Scientist: The target is an Asp23/Gls24 family envelope stress response protein from Actinomycetes.

Target sequence: MSADSGAQDRAEQIAAAVCSLPGVAGLHGGMFGEVGTYLPGRRVVGVRIGESRVAVHVSLVLDAPVLDTAAAVRTAAQQVVALPVDVTVEDIVPESFS

Starting minibinder: SEKRKIVKKHFEEIMNSGEIKDRRGLLSDKDLKALYKYVDELADSDAVSPKTAYKAMREATLEILANN

Computed backbone of the complex, before any changes:
Amino acid sequence: MSADSGAQDRAEQIAAAVCSLPGVAGLHGGMFGEVGTYLPGRRVVGVRIGESRVAVHVSLVLDAPVLDTAAAVRTAAQQVVALPVDVTVEDIVPESFS
Amino acid sequence: SEKRKIVKKHFEEIMNSGEIKDRRGLLSDKDLKALYKYVDELADSDAVSPKTAYKAMREATLEILANN
Repeated sequence: MSADSGAQDRAEQIAAAVCSLPGVAGLHGGMFGEVGTYLPGRRVVGVRIGESRVAVHVSLVLDAPVLDTAAAVRTAAQQVVALPVDVTVEDIVPESFS
Repeated sequence: SEKRKIVKKHFEEIMNSGEIKDRRGLLSDKDLKALYKYVDELADSDAVSPKTAYKAMREATLEILANN
């Protein structure tokens, strides 16, 4: 599998891997919606792959072990890209909106 | 640091909250040691803001109380 110029595919791969983790409620676009990657016809929320680092912003569920889950998010993103990964837990929320 | 002071103040607020204040006597010395270690870890994490740390510390305290 190539690790080259497929940053758009990588952002989608990171989002999928992160959202599959137990304890992750979803990706979070940052305070102003500023964290994301634009793809043709859609946007990957909460993942930005820069020249030297990757940012991943998430919301966790109330019961999640916060530090362990944040570490799992970082590890999952690092399986996709060979760059330092900055994880930010933006919120802790219930699993469903009510 | 400023973050560490804020996070520790938040933990004091949690321990004095109405939901927890009357139940804190159920926390063993081992429970308190584990909670303070967790507080320090949250305070030192670059992934967790003081707001998020507050929520995490409150949930951890309530979980320990529920399991006692």

All structures and binding outcomes here are computed estimates, untested by experiment.

Would ordering the mutant with binder Glu63 to Lys give me a better binder than I have now?

Colleague: Yes, a better one is predicted, and it becomes the current lead. Glu63, in helix 4, has no lasting contact, whereas lysine lies against target Leu62 and forms a salt bridge with target Asp63. Complementary charge probably helps, though the pose also shifts: among other changes, binder Glu41 gains a hydrogen bond to the backbone of target Val66.

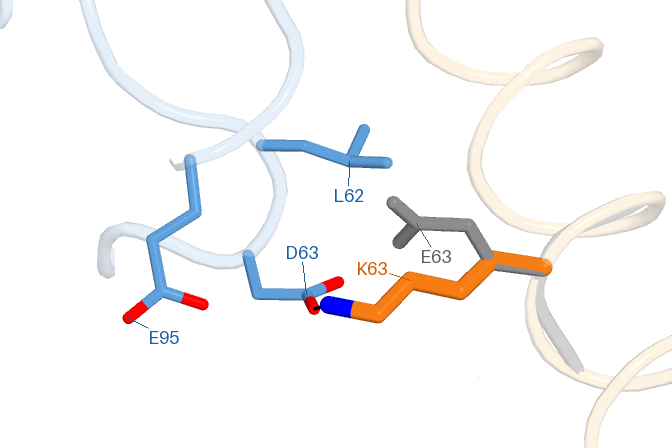
Binder Glu63 (gray) to Lys (orange) near target Leu62, Asp63 and Glu95 (blue), with the old binder overlaid on the new pose. Each close-up shows one of several predicted models, with close polar atoms joined by dashes; the discussion ignores those that don't recur across predictions.

Scientist: Give me a verdict on binder Glu59 to Leu: tighter, looser or the same?

Colleague: Tighter, by prediction, so the edit joins Lys63 in the current lead. Either side chain reaches from helix 4 to target Leu62, but leucine likely suits that nonpolar neighbor better than a carboxylate, which is costly to shield from water.

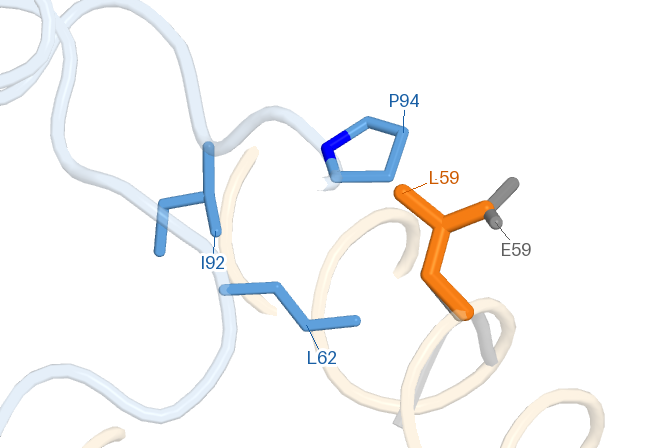
Binder Glu59 to Leu, with target Leu62, Ile92 and Pro94.

Scientist: Does binder Tyr38 to Gln undermine what the current lead does well?

Colleague: Yes, predicted binding is far worse. The tyrosine, in helix 3, rests against target Leu62, while glutamine hydrogen-bonds to that residue's backbone. The bond apparently cannot replace the ring's broad surface.

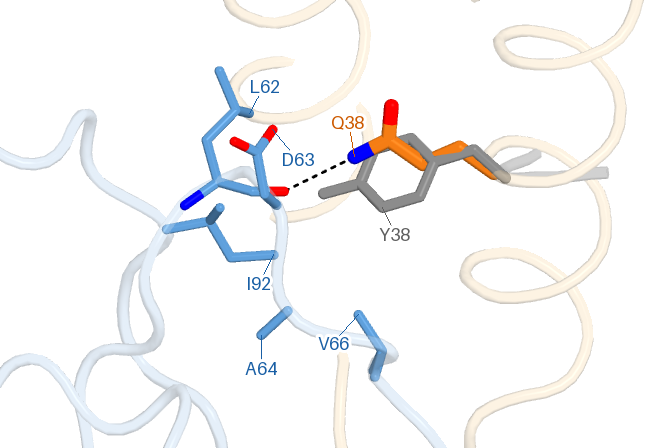
Binder Tyr38 to Gln, with target Leu62, Asp63 and Val66.

Scientist: After Glu41 to Ile, how well does the binder bind?

Colleague: It is expected to bind far less well. Glu41, in helix 3, touches target Pro65 and Leu67 and hydrogen-bonds to the Val66 backbone. Isoleucine's side chain cannot make that bond, a plausible cause, but this mutant's placement is too uncertain to describe its contacts.

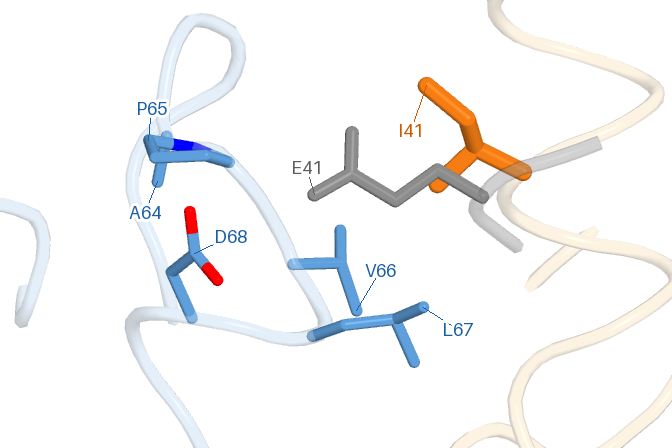
Binder Glu41 to Ile, with target Pro65, Val66 and Leu67.

Scientist: Would changing binder Tyr38 to Leu get me a better design?

Colleague: No, a worse binder is predicted. Leucine is nonpolar, yet it loses tyrosine's contact with target Leu62 and finds no stable replacement. That suggests the ring's reach and shape matter.

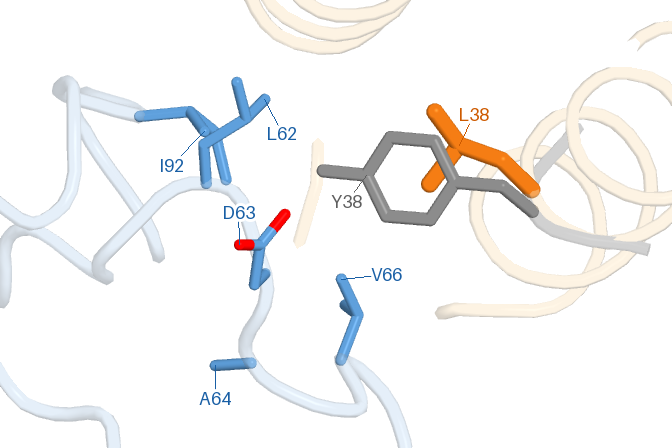
Binder Tyr38 to Leu, with target Leu62, Val66 and Ile92.

Scientist: Tighter, looser or unchanged for binder Ala47 to Leu together with Leu59 to Val?

Colleague: Much looser, as modeled. Leu47, in a loop, keeps alanine's contact with target Val87 and backbone hydrogen bond with Val89, and also reaches target Ala70. Binder Val59 still meets target Leu62. However, the pose shifts, separating binder Tyr38 from Leu62 and breaking binder Glu41's hydrogen bond. Neither edit can be blamed alone.

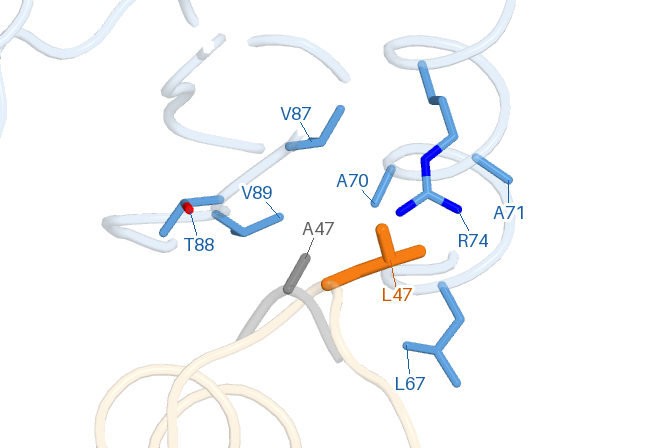
Binder Ala47 to Leu, with target Ala70, Val87 and Val89.

Scientist: Do binder Glu41 to Asp and Lys55 to Leu together undermine the current lead?

Colleague: Yes, they weaken predicted binding. The shorter aspartate loses the bond to target Val66 and only grazes Leu67. In helix 4, Leu55 gives up lysine's salt bridge with target Asp91, merely brushing it and Ile92. The pose moves too, and either edit could be responsible.

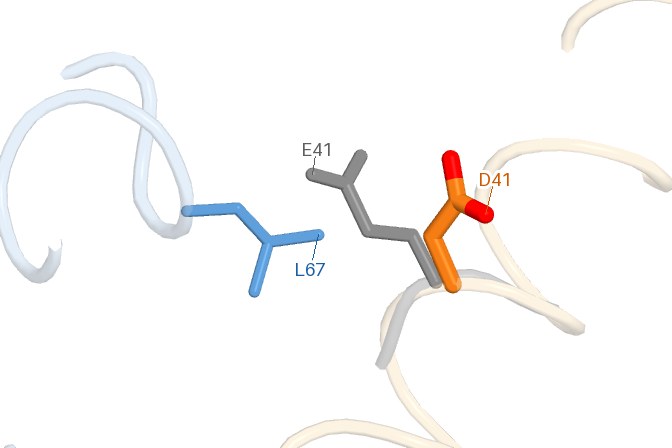
Binder Glu41 to Asp near target Leu67, with the old binder overlaid on the new pose.

Scientist: How does the binder fare after Glu41 to Lys?

Colleague: Far less well, the predictions say. Lysine keeps contact with target Leu67 but loses Pro65 and the Val66 hydrogen bond, and the binder repositions. Glutamate can accept a hydrogen bond from a backbone NH, while lysine's charged amine cannot, which may explain the loss.

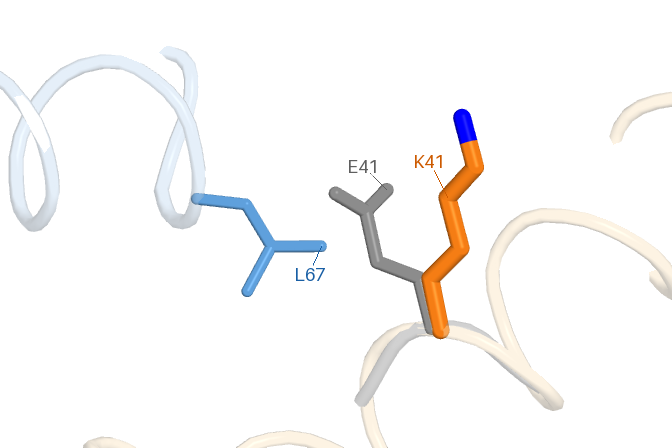
Binder Glu41 to Lys near target Leu67, with the old binder overlaid on the new pose.

Scientist: Would I get a better binder by ordering it with Lys55 to Gly?

Colleague: No, it is expected to be worse. The salt bridge to target Asp91 disappears, and glycine makes no consistent contact. Losing that charge pair is a likely cause, though glycine may also loosen the helix.

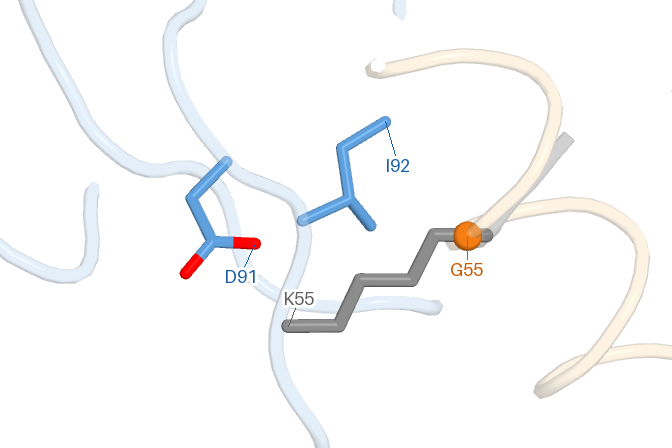
Binder Lys55 to Gly, with target Asp91 and Ile92.

Scientist: What is the verdict on binder Asp22 to Lys plus Lys63 to Arg?

Colleague: Much looser predicted binding. Position 22, in helix 2, has no regular target partner either way. Arg63 hydrogen-bonds to the backbone of target Leu62 and lies against target Asp63, but lacks lysine's salt bridge. The pose changes, costing binder Tyr38 its contact and Glu41 its hydrogen bond. The two edits' effects cannot be separated here.

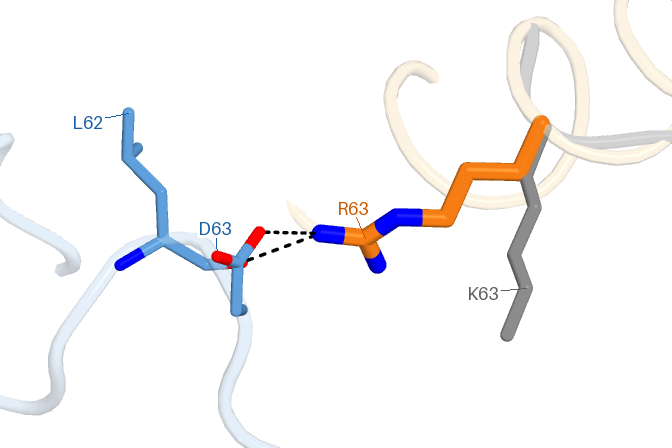
Binder Lys63 to Arg near target Leu62 and Asp63, with the old binder overlaid on the new pose.

Scientist: Does pairing binder Ala47 to Glu with Lys63 to Ile undercut the current lead?

Colleague: Yes, severely, in the predictions. Glu47 retains alanine's contacts, reaches target Ala70 and forms a salt bridge with target Arg74. Ile63 loses the bridge to target Asp63 and only skims Leu62 and Pro94. That loss may outweigh the gain, but neither edit is isolated.

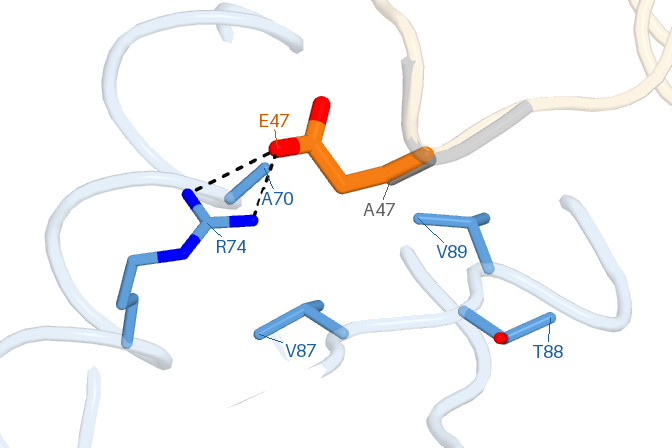
Binder Ala47 to Glu, with target Ala70, Arg74, Val87 and Val89.

Scientist: How well does the binder hold on after Thr61 to Ile?

Colleague: Far less well, as computed. Neither residue at this helix 4 position steadily touches the target, so direct contacts do not explain it. The effect may be indirect: binder Tyr38 leaves target Leu62, binder Ala47 leaves target Val87, and binder Glu41 loses its hydrogen bond.

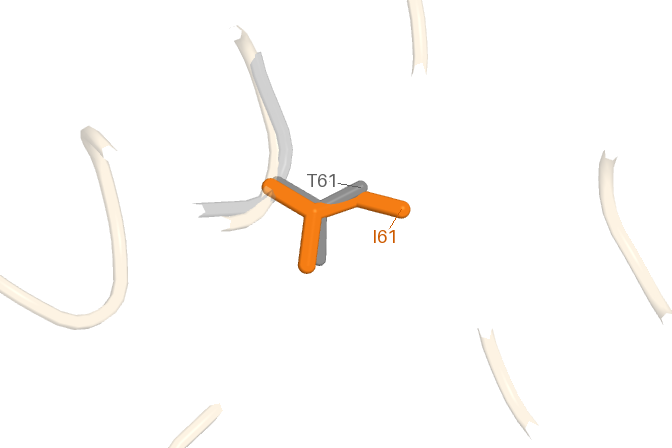
Binder Thr61 to Ile, with the old binder overlaid on the new pose and no target residue near enough to draw.

Scientist: Would ordering binder Glu41 to Leu improve on what I have?

Colleague: No, a far worse binder is predicted. Leucine rests against target Val66 without bonding to its backbone, and the Pro65 and Leu67 contacts go. Binder Tyr38 also loses target Leu62. Nonpolar contact seems a poor substitute for the hydrogen bond.

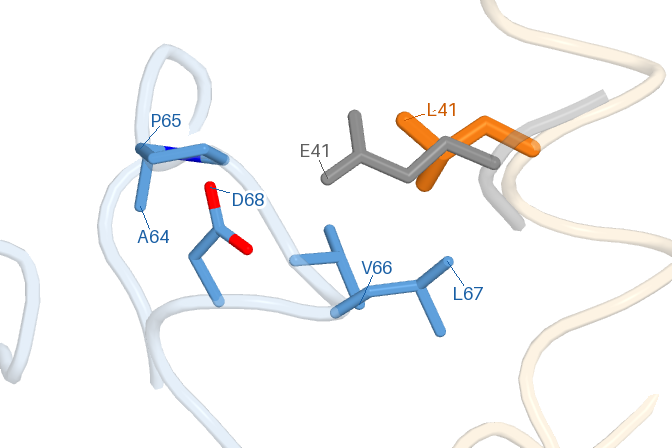
Binder Glu41 to Leu, with target Pro65, Val66 and Leu67.

Scientist: And binder Glu41 to Leu with Ser45 to Ala: tighter, looser or the same?

Colleague: Predicted to be much looser than the current lead. Loop position 45 only brushes target Val66 and Leu67, as serine or alanine. Leu41 again touches Val66 without the hydrogen bond, and that edit already causes a large drop alone.

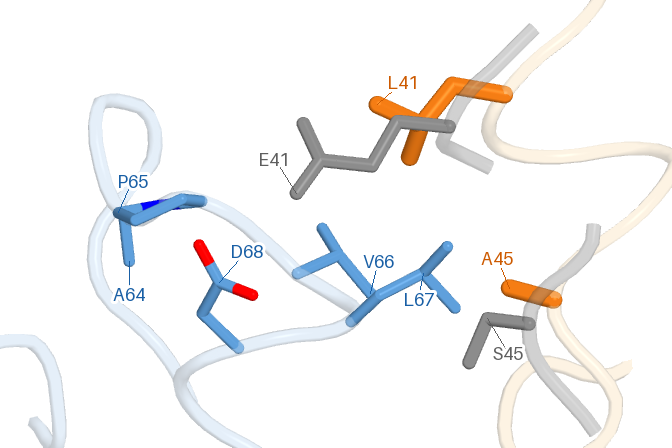
Binder Glu41 to Leu and Ser45 to Ala, with target Pro65, Val66 and Leu67.

Scientist: Does binder Glu41 to Ala undermine the current lead?

Colleague: Yes, modeled binding is worse. Alanine loses the bond to target Val66 and scarcely reaches Leu67. The penalty is smaller than with isoleucine, leucine or lysine, perhaps because alanine removes the bond without adding ill-fitting bulk.

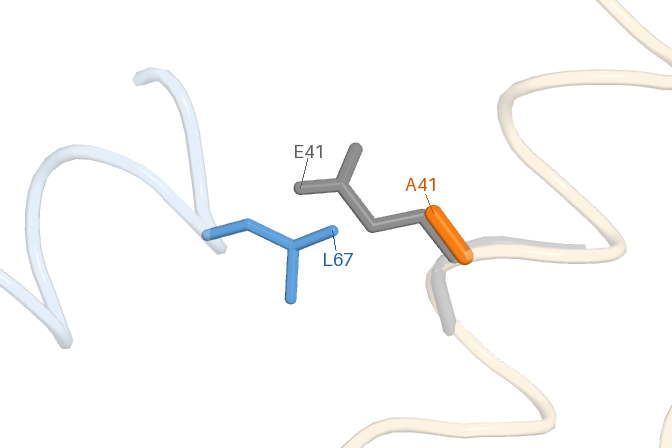
Binder Glu41 to Ala near target Leu67, with the old binder overlaid on the new pose.

Scientist: After Thr52 to Val and Ala56 to Gly, how well does the binder bind?

Colleague: Probably better, according to the predictions, and both helix 4 edits enter the current lead. Valine trades threonine's hydrogen bond to the backbone of target Glu90 for close contact with that residue, while staying against Asp91 and Ile92. Binder Ala56 sits against target Ile92, whereas glycine only grazes it and Leu62. The pair may let the helix seat more comfortably, but neither earns separate credit.

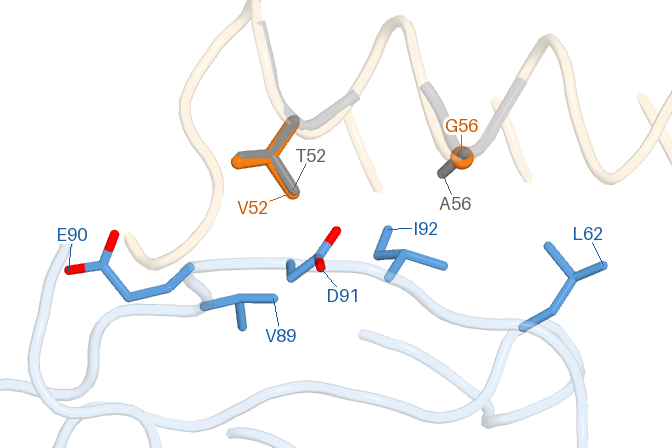
Binder Thr52 to Val and Ala56 to Gly, with target Leu62, Glu90, Asp91 and Ile92.

Scientist: Which design comes out best overall?

Colleague: That mutant, carrying Thr52 to Val, Ala56 to Gly, Glu59 to Leu and Glu63 to Lys. It is predicted to bind far better than the start, with a confidently modeled interface.

Final sequence: SEKRKIVKKHFEEIMNSGEIKDRRGLLSDKDLKALYKYVDELADSDAVSPKVAYKGMRLATLKILANN

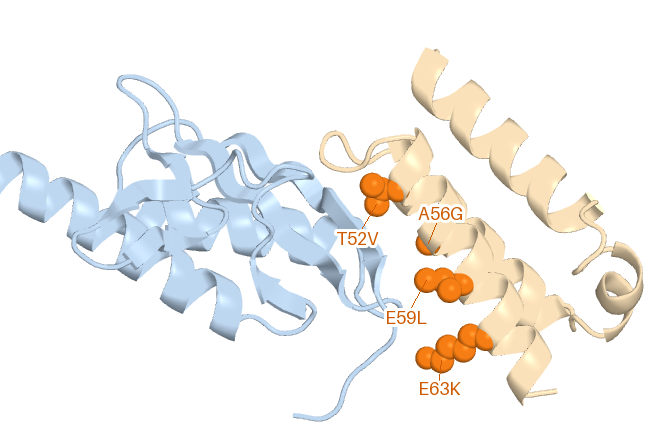
The final complex, with the target pale blue, the binder pale orange and side chains that differ from the start as orange spheres.

Scientist: So what does this target want from a binder?

Colleague: The predictions favor covering target Leu62 with an aromatic ring at binder position 38 and a leucine at 59, and pairing binder Lys55 and Lys63 with target Asp91 and Asp63, respectively. At binder position 41 they favor glutamate, seemingly for its reach and ability to accept hydrogen bonds; in the final design it bonds to the backbones of target Val66 and Leu67. Binder Leu42 and Val48 add nonpolar contact with target Val66 and Val89, while small Ala47 pairs its backbone with Val89. Binder Val52 and Gly56 are favored as a pair.

They argue against replacing binder Glu41, especially with bulky nonpolar or positive residues, removing the Tyr38 ring, or giving up either salt bridge. Larger residues at binder position 47 fare poorly, though only in combined mutants. Even a position without direct contact, such as binder Thr61, may not be safe to change.